# Side-chain swaps in a minibinder against a DNA polymerase III chi subunit

The target is a putative DNA polymerase III chi subunit from Alphaproteobacteria: MAEVAFYHLIAWPLERALPKLLERTVESGKRAVVIAGSDARVESLDMVLWTYEADSWLPHGTSRMGHPANQPVWLTMQDENPNGAQFLFLTEGMTSDRLAEYERCFDLFDGNDPQAVQAARERWTACKAAGHDLAYWRQTDQGRWERQA

The starting design is an 84-residue minibinder: QYRFDEAEQQFMYKALEQWLKRKKTAGNDPVALLKAKIETFTEAYEDVKKNGENAELLLKKIERILKTLNKKLAKQEAKEAAAQ

This is the structural model for those sequences.
């Protein structure tokens, strides 16, 4: 009973696509949790979110540096929602047992990796069987998102 | 490189809230959006300068943001003038 959108990354890697989606989230007045697959990925994304554009302003925190209750964006390895987020971003094939607690969930996967694409199809099937409302977005060569299903 | 403490983060949340308010008022006009963002970060700079302690890194970030925004505004205004 969640809205789960699958984002097929093609032209832009995660480090380029994710900051723009989080920008839209925060600018709509919503908070986000981002679940990554390792501490190294959390640290890398933390740096990216400060620097992805010269005029970027995307406040965020991690367990190392944040007071989670105040953060518009929370980067973590854990299936947790300490900042009261409405939107969940799953990266690197990560999953959540809490999908239904969010207004929207986003599954971002590497569309240029056949194994990642196949794994995403398996997660799609599981989400559909669980009764979630699914959308599938494919990135154009110019970085725009087009709904495919 | 950008590691902001709790006090600096409070200024950052405040600036975000002010930007969201002005963004609503500015609508979809690219020039109006850039001017609104410049106004927001000009105010944030002065607030941090007046009320912040040891916030040199945050002031430098806001300065870079303002420099980039003013460059974008000049470019957008030139683009619109050329289209007339």
């Amino acid at each position: 009973m969640a809205e789960v959108a699958f984002y097929h990354l093609i032209a832009w890697p995660l480090e380029r696509a994710l900051p723009k989606l989080l920008e839209r989230t925060v600018e709509s007045g919503k908070r986000a949790v981002v679940i990554a697959g390792s501490d190294a990925r959390v640290e890398s994304l933390d740096m990216v979110l400060w620097t992805y554009e010269a005029d970027s302003w995307l406040p965020h925190g991690t367990s190392r540096m944040g007071h989670p209750a105040n953060q518009p964006v929370w980067l973590t390895m854990q299936d947790e929602n300490p900042n009261g987020a409405q939107f969940l971003f799953l990266t690197e094939g990560m999953t959540s047992d809490r999908l239904a607690e969010y207004e929207r969930c986003f599954d971002l996967f590497d569309g240029n990796d056949p194994q990642a694409v196949q794994a995403a199809r398996e997660r799609w099937t599981a989400c559909k069987a669980a009764g979630h409302d699914l959308a599938y977005w494919r990135q154009t060569d110019q970085g725009r998102w087009e709904r495919q299903a | 490189q950008y590691r902001f403490d709790e006090a600096e983060q409070q200024f950052m949340y405040k600036a975000l809230e002010q930007w969201l308010k002005r963004k609503k008022t500015a609508g979809n006009d690219p020039v109006a959006l850039l001017k609104a963002k410049i106004e927001t970060f000009t105010e944030a700079y002065e607030d941090v300068k007046k009320n912040g302690e040891n916030a040199e890194l945050l002031l430098k970030k806001i300065e870079r943001i303002l420099k980039t925004l003013n460059k974008k505004l000049a470019k957008q205004e030139a683009k619109e003038a050329a289209a007339q």

The target site includes Trp50, Trp57, Pro59 and Pro72, acidic Glu27 and Asp55, and a stretch containing Met65, His67, Asn70 and Gln71. The binder's N-terminal loop lies against target Trp50, and its first helix spans the site from target His67 to Glu27. Helices 2 and 3 meet target Trp57, with helix 3 continuing along target Asp55.

All structures and binding effects here come from computation rather than measurement. Each mutant is compared with its parent, the best design so far. Swapped residues always belong to the binder.

## Gln1→Ile

Gln1→Ile yields a binder predicted to grip the target as firmly as the parent does. The terminal glutamine only grazes target Met47, and isoleucine finds no lasting contact, so little is at stake. The swap is not kept.

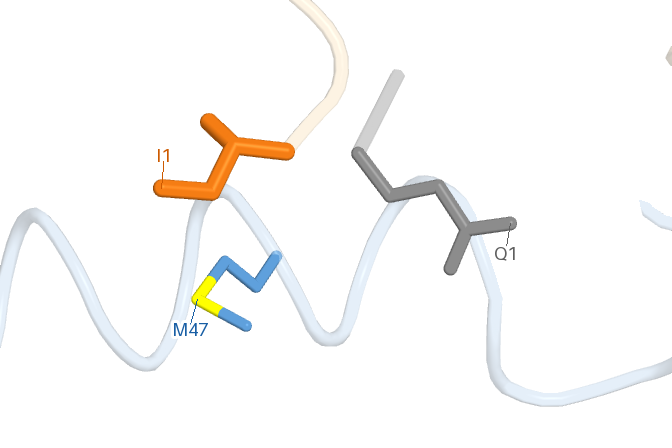
Gln1→Ile is shown near target Met47, with the old side chain gray, the new one orange and the target residue blue. Only one of the repeated predictions is pictured each time, with dashes for its possible hydrogen bonds; the text follows the consensus of the predictions, so the two can differ.

## Phe41→Leu

Predicted binding worsens with Phe41→Leu. Both side chains reach target Trp57 from helix 2, so the local contact does not explain the loss. Elsewhere, binder Gln9 and Tyr13 lose hydrogen bonds to target Gln71. Phe41 stays.

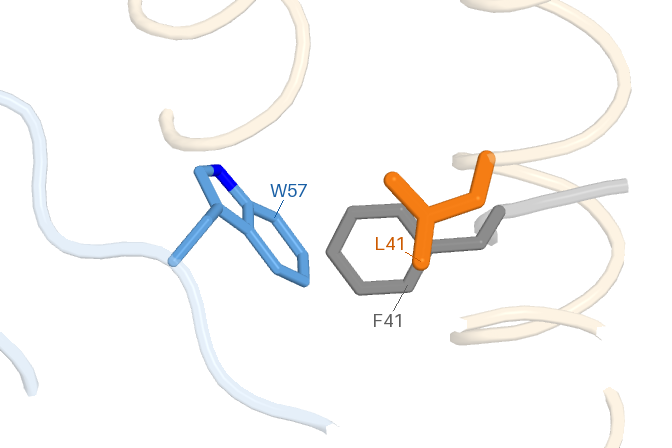
Phe41→Leu is shown with target Trp57.

## Phe4→Met

After Phe4→Met, modelled binding deteriorates. Methionine still rests on target Trp50, but its loop neighbour Tyr2 loses contact with target Trp50 and Thr51. An aromatic ring may seat this loop better than a flexible chain does. Phe4 stays.

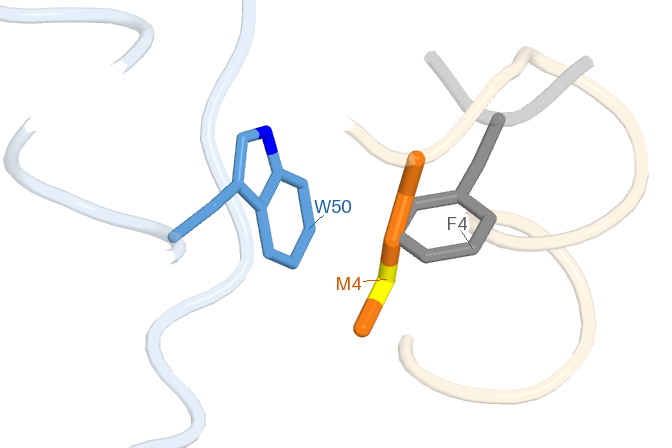
Phe4→Met is shown with target Trp50.

## Glu6→Tyr

Glu6→Tyr gives a binder expected to hold the target more firmly. In helix 1, glutamate touches and hydrogen-bonds to target His67 alone. Tyrosine lies against target Met65, His67 and Asn70 and hydrogen-bonds to the last. A broad ring with a polar tip probably suits this partly polar patch. This mutant becomes the parent.

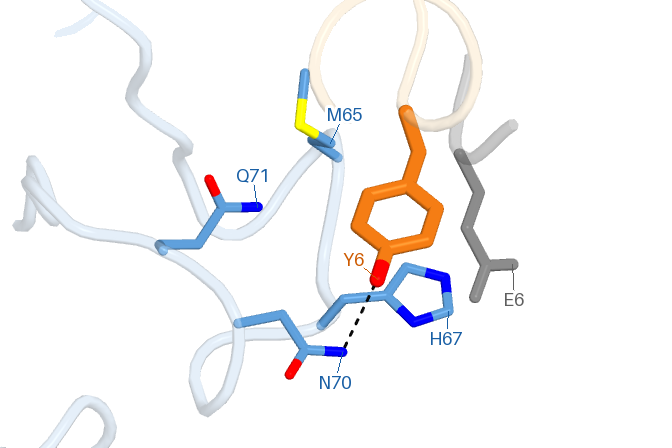
Glu6→Tyr is shown with target Met65, His67, Asn70 and Gln71.

## Met12→Ile and Leu20→Thr

Computed binding falls sharply with Met12→Ile and Leu20→Thr, both in helix 1. Ile12 retains contact with target Trp50 and Trp57 and adds Pro59, while Thr20 loses leucine's contact with target Glu27. Two β-branched residues may also strain the helix, but neither swap is isolated. Both are dropped.

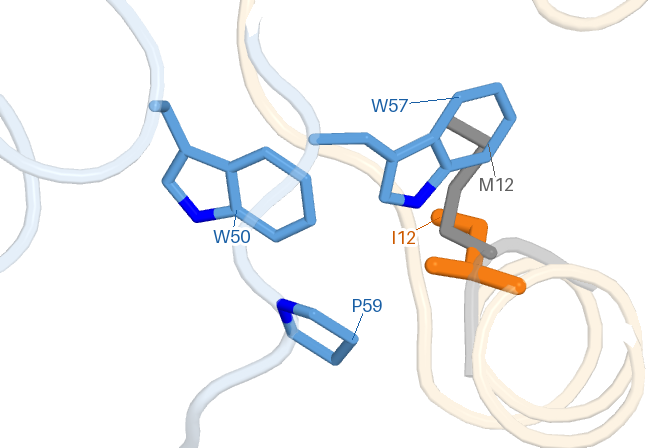
Met12→Ile is shown with target Trp50, Trp57 and Pro59.

## Tyr2→Ile

After Tyr2→Ile, predicted binding remains comparable. In this parent the loop tyrosine only brushes target Met47, Trp50 and Thr51, and isoleucine merely skims that tryptophan. The parent is unchanged.

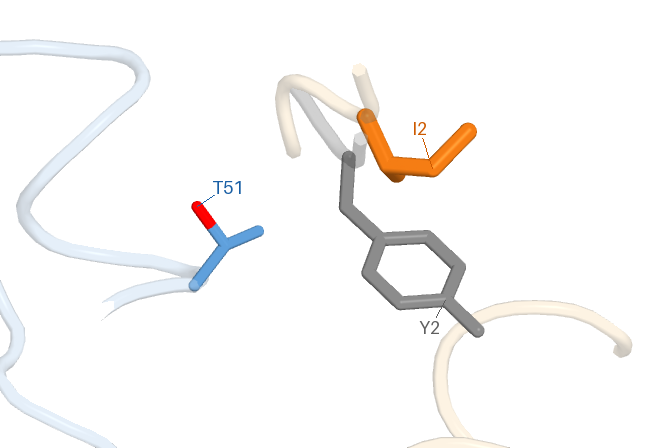
Tyr2→Ile is shown with target Thr51.

## Tyr6→Lys

Tyr6→Lys yields a binder with a weaker predicted grip. Lysine touches target His67 but gives up target Met65 and the hydrogen bond to Asn70. This supports the inference that the patch favors tyrosine's breadth over a flexible, charged chain. Tyr6 stays.

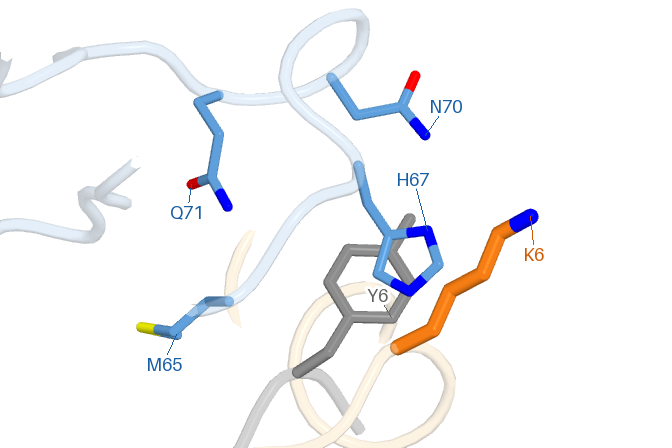
Tyr6→Lys is shown with target Met65, His67, Asn70 and Gln71.

## Arg3→Gln and Tyr13→Ile

Modelled binding improves with Arg3→Gln and Tyr13→Ile. In the loop, Arg3 forms salt bridges to target Glu43 and Asp46 but sits near the like charge of target Arg64, whereas Gln3 settles on target Trp50. In helix 1, Ile13 keeps tyrosine's contacts with target Pro59 and Pro72, losing target Asn70 and a hydrogen bond to target Arg31. Reduced repulsion or a neater fit on the prolines could account for the gain. Both swaps pass into the new parent.

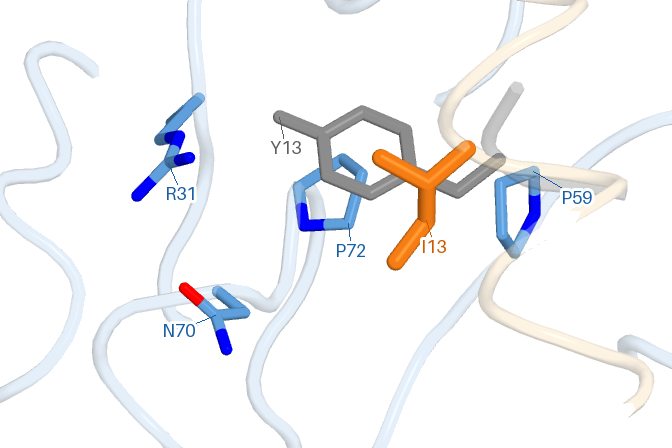
Tyr13→Ile is shown with target Arg31, Pro59, Asn70 and Pro72.

## Ala15→Leu and Leu16→Ile

After Ala15→Leu and Leu16→Ile, computed binding deteriorates greatly. Alanine fits against target Trp57, whereas the larger leucine makes no stable contact. Ile16 keeps target Pro59 but trades Pro72 for Val26 and Trp57. Binder Leu58 and Lys61 also stop packing against target Trp57, suggesting that these helix 1 swaps disturb the fit around its ring. Neither is kept.

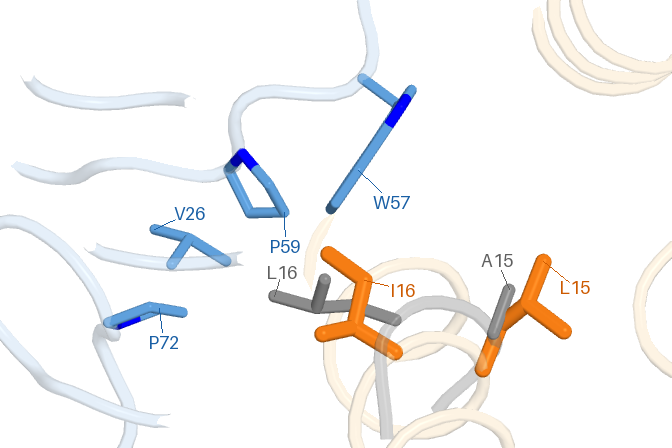
Ala15→Leu and Leu16→Ile are shown with target Val26, Trp57, Pro59 and Pro72.

## Met12→Phe and Phe41→Lys

Met12→Phe with Phe41→Lys gives a binder predicted to hold less firmly. Phe12 still covers target Trp50, Trp57 and Pro59 but loses the backbone hydrogen bond to Trp57. Lys41 remains against that same tryptophan, where a charge among nonpolar neighbours may be costly. The pair is dropped.

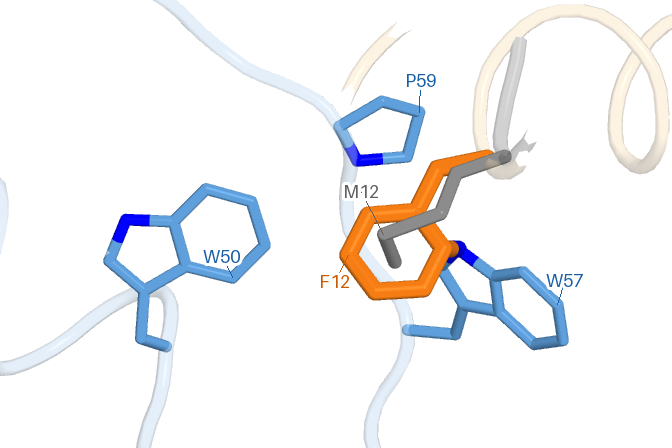
Met12→Phe is shown with target Trp50, Trp57 and Pro59.

## Met12→Phe and Arg64→Gln

Predicted binding holds with Met12→Phe and Arg64→Gln. Phe12 touches both target tryptophans but leaves target Pro59, while binder Gln64 in helix 3 keeps target Ala54 and adds Asp55. The result points to Lys41 as the previous mutant's likelier liability. The parent stays.

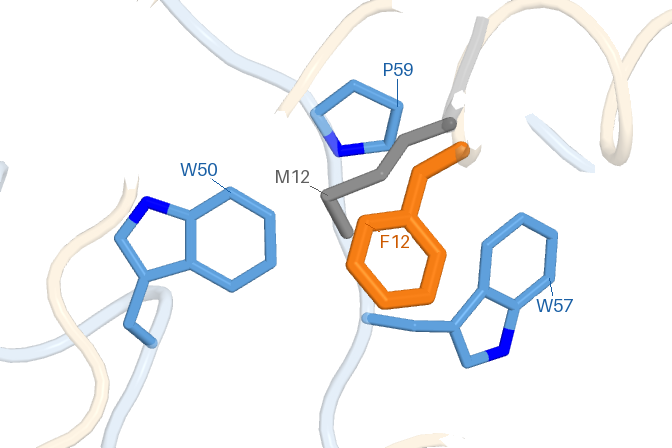
Met12→Phe appears beside target Trp50, Trp57 and Pro59.

## Met12→Phe and Ile62→Met

After Met12→Phe and Ile62→Met, modelled binding remains similar. Phe12 again spans both target tryptophans, and Met62 in helix 3 loses isoleucine's contact with target Trp57. That contact appears dispensable in this setting. Neither swap is adopted.

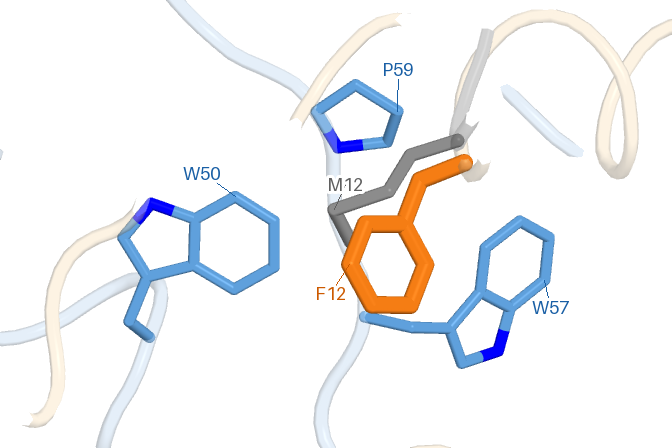
Target Trp50, Trp57 and Pro59 are drawn with Met12→Phe.

## Trp19→Lys and Thr68→Arg

Trp19→Lys with Thr68→Arg yields about the same predicted grip. Hydrogen bonds become salt bridges, from Lys19 in helix 1 to target Glu27 and from Arg68 in helix 3 to target Asp55. Binder Lys23, however, loses its own bridge to target Glu27. This loss and the cost of desolvating charges may offset any gain. The parent stays.

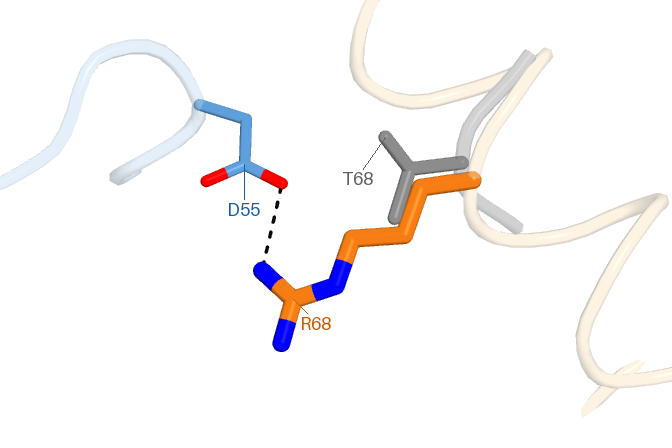
Thr68→Arg is shown with target Asp55.

## Gln9→Ile and Met12→Phe

Computed binding holds with Gln9→Ile and Met12→Phe. In helix 1, Ile9 keeps target Trp50 and Met65 but loses Pro59 and the hydrogen bonds to target Gln71 and the His60 backbone. Phe12 retains methionine's packing partners. Glutamine's hydrogen bonds may be worth little more than those it could make with water. Neither swap is kept.

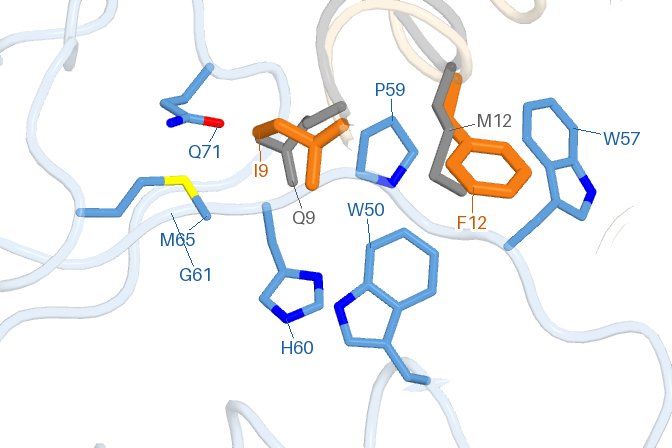
Gln9→Ile and Met12→Phe are shown with target Trp50, Trp57, Pro59, His60, Gly61, Met65 and Gln71.

## Phe4→Ser and Asp5→Leu

After Phe4→Ser and Asp5→Leu, predicted binding deteriorates. Serine loses the ring's contact with target Trp50. Leu5 reaches that tryptophan, where aspartate only grazes target Met65, but binder Gln3 and Met12 come away from it. A neighbouring leucine apparently cannot replace the loop's aromatic ring. Both swaps are dropped.

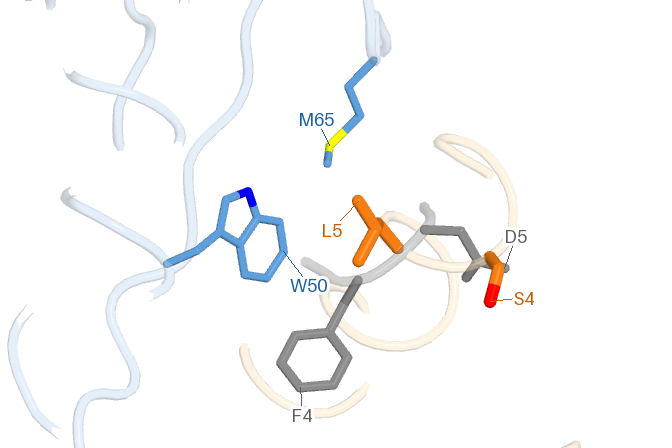
Phe4→Ser and Asp5→Leu are shown with target Trp50 and Met65.

## Met12→Phe

Met12→Phe alone gives a binder expected to grip as firmly as the parent. The ring keeps target Trp50 and Trp57 while giving up Pro59 and the backbone hydrogen bond. Its neutrality further implicates Lys41 in the earlier loss. Met12 stays.

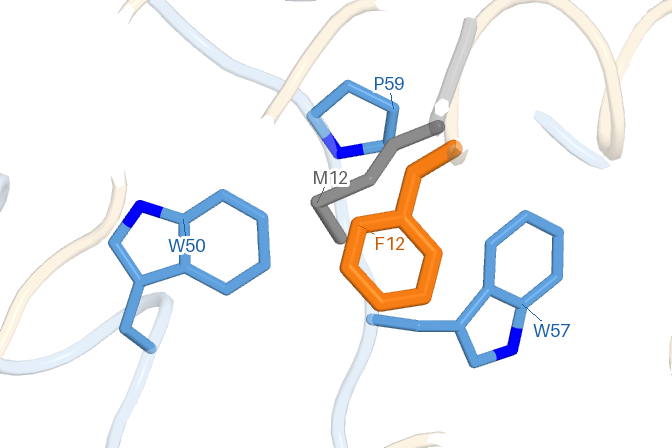
Met12→Phe is drawn alongside target Trp50, Trp57 and Pro59.

## Phe4→Tyr and Phe41→Ile

Modelled binding holds with Phe4→Tyr and Phe41→Ile. Tyr4 preserves a ring on target Trp50, and Ile41 stays on target Trp57. Position 41 therefore need not always be aromatic, though the contacts do not explain why isoleucine is tolerated here when leucine earlier is not. The parent is retained.

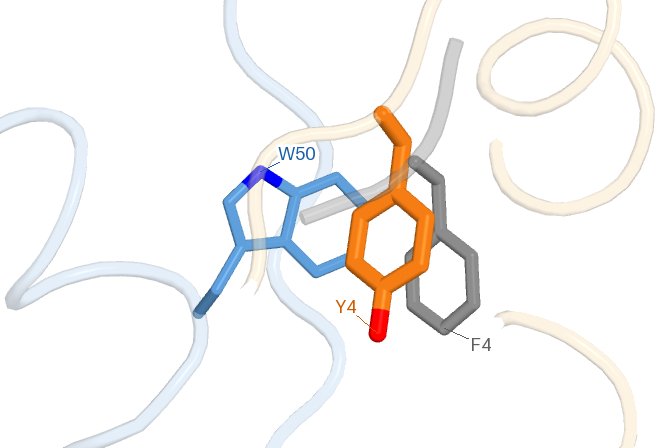
Phe4→Tyr is shown with target Trp50.

## Leu16→Phe and Thr68→His

After Leu16→Phe and Thr68→His, computed binding weakens. Like Ile16, Phe16 exchanges target Pro72 for Val26 and Trp57. His68 touches target Ala54 and Asp55 but lacks threonine's hydrogen bond to the latter. Leucine may fit the prolines best, although neither replacement is tested alone. The pair is dropped.

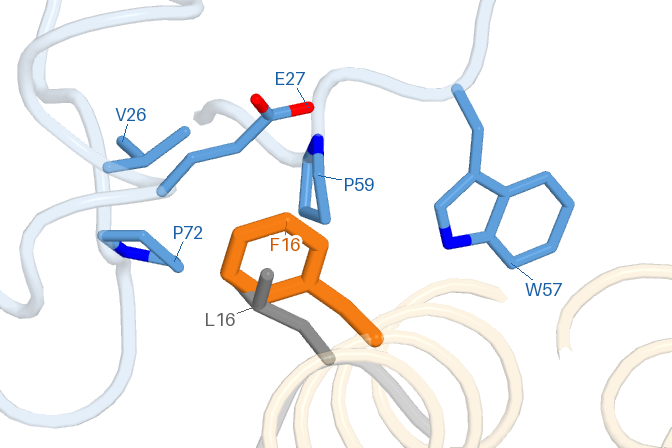
Leu16→Phe is shown with target Val26, Glu27, Trp57, Pro59 and Pro72.

## Gln3→Trp and Gln9→Val

Gln3→Trp with Gln9→Val leaves the predicted grip about the same. Position 3 moves from target Trp50 to Met47. Val9, like Ile9, keeps target Trp50 and Met65 without glutamine's hydrogen bonds, again suggesting that nonpolar contact suffices. Neither swap is adopted.

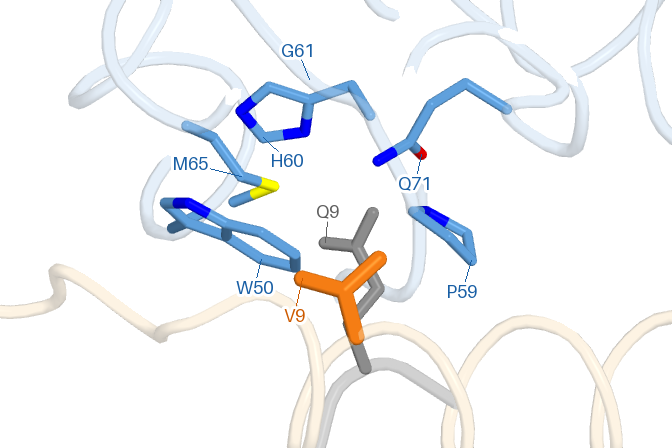
Gln9→Val is shown with target Trp50, Pro59, His60, Gly61, Met65 and Gln71.

## The resulting design and the target's preferences

The best design carries Arg3→Gln, Glu6→Tyr and Tyr13→Ile: QYQFDYAEQQFMIKALEQWLKRKKTAGNDPVALLKAKIETFTEAYEDVKKNGENAELLLKKIERILKTLNKKLAKQEAKEAAAQ

It is predicted to bind far better than the starting design, and its interface is modelled with confidence.

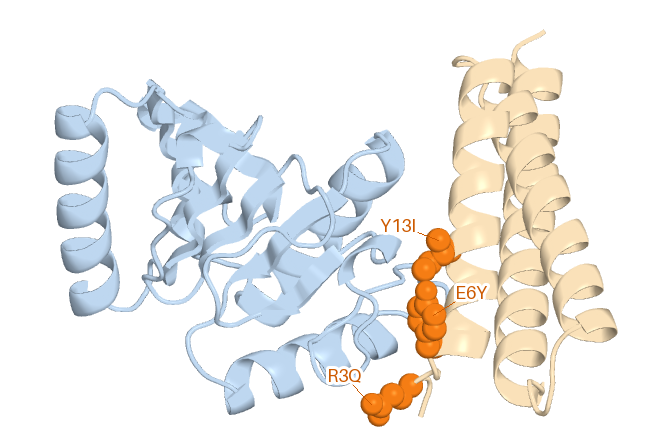
The final complex shows the target in pale blue, the binder in pale orange and the side chains that differ from the start as orange spheres.

The predictions favor a binder that covers the target's tryptophans and prolines with largely nonpolar side chains. These include an aromatic residue at position 4 on target Trp50, methionine or phenylalanine at 12 across target Trp50 and Trp57, and Ile13 and Leu16 on target Pro59 and Pro72. Binder Ala15 and Phe41 join helix 3 around target Trp57. Tyrosine at 6, reaching target Met65, His67 and Asn70, is the only gain traced to a single swap, while an uncharged residue at 3 is favored in combination with Ile13.

Binder positions 1, 2 and 9 tolerate the aliphatic residues tried, and new salt bridges to target Glu27 and Asp55 bring no net predicted benefit. The predictions disfavor removing the ring at 4 or 6 and placing leucine or, probably, lysine at 41. On the evidence of paired swaps only, they also argue against enlarging Ala15, replacing Leu16, or combining isoleucine at 12 with threonine at 20.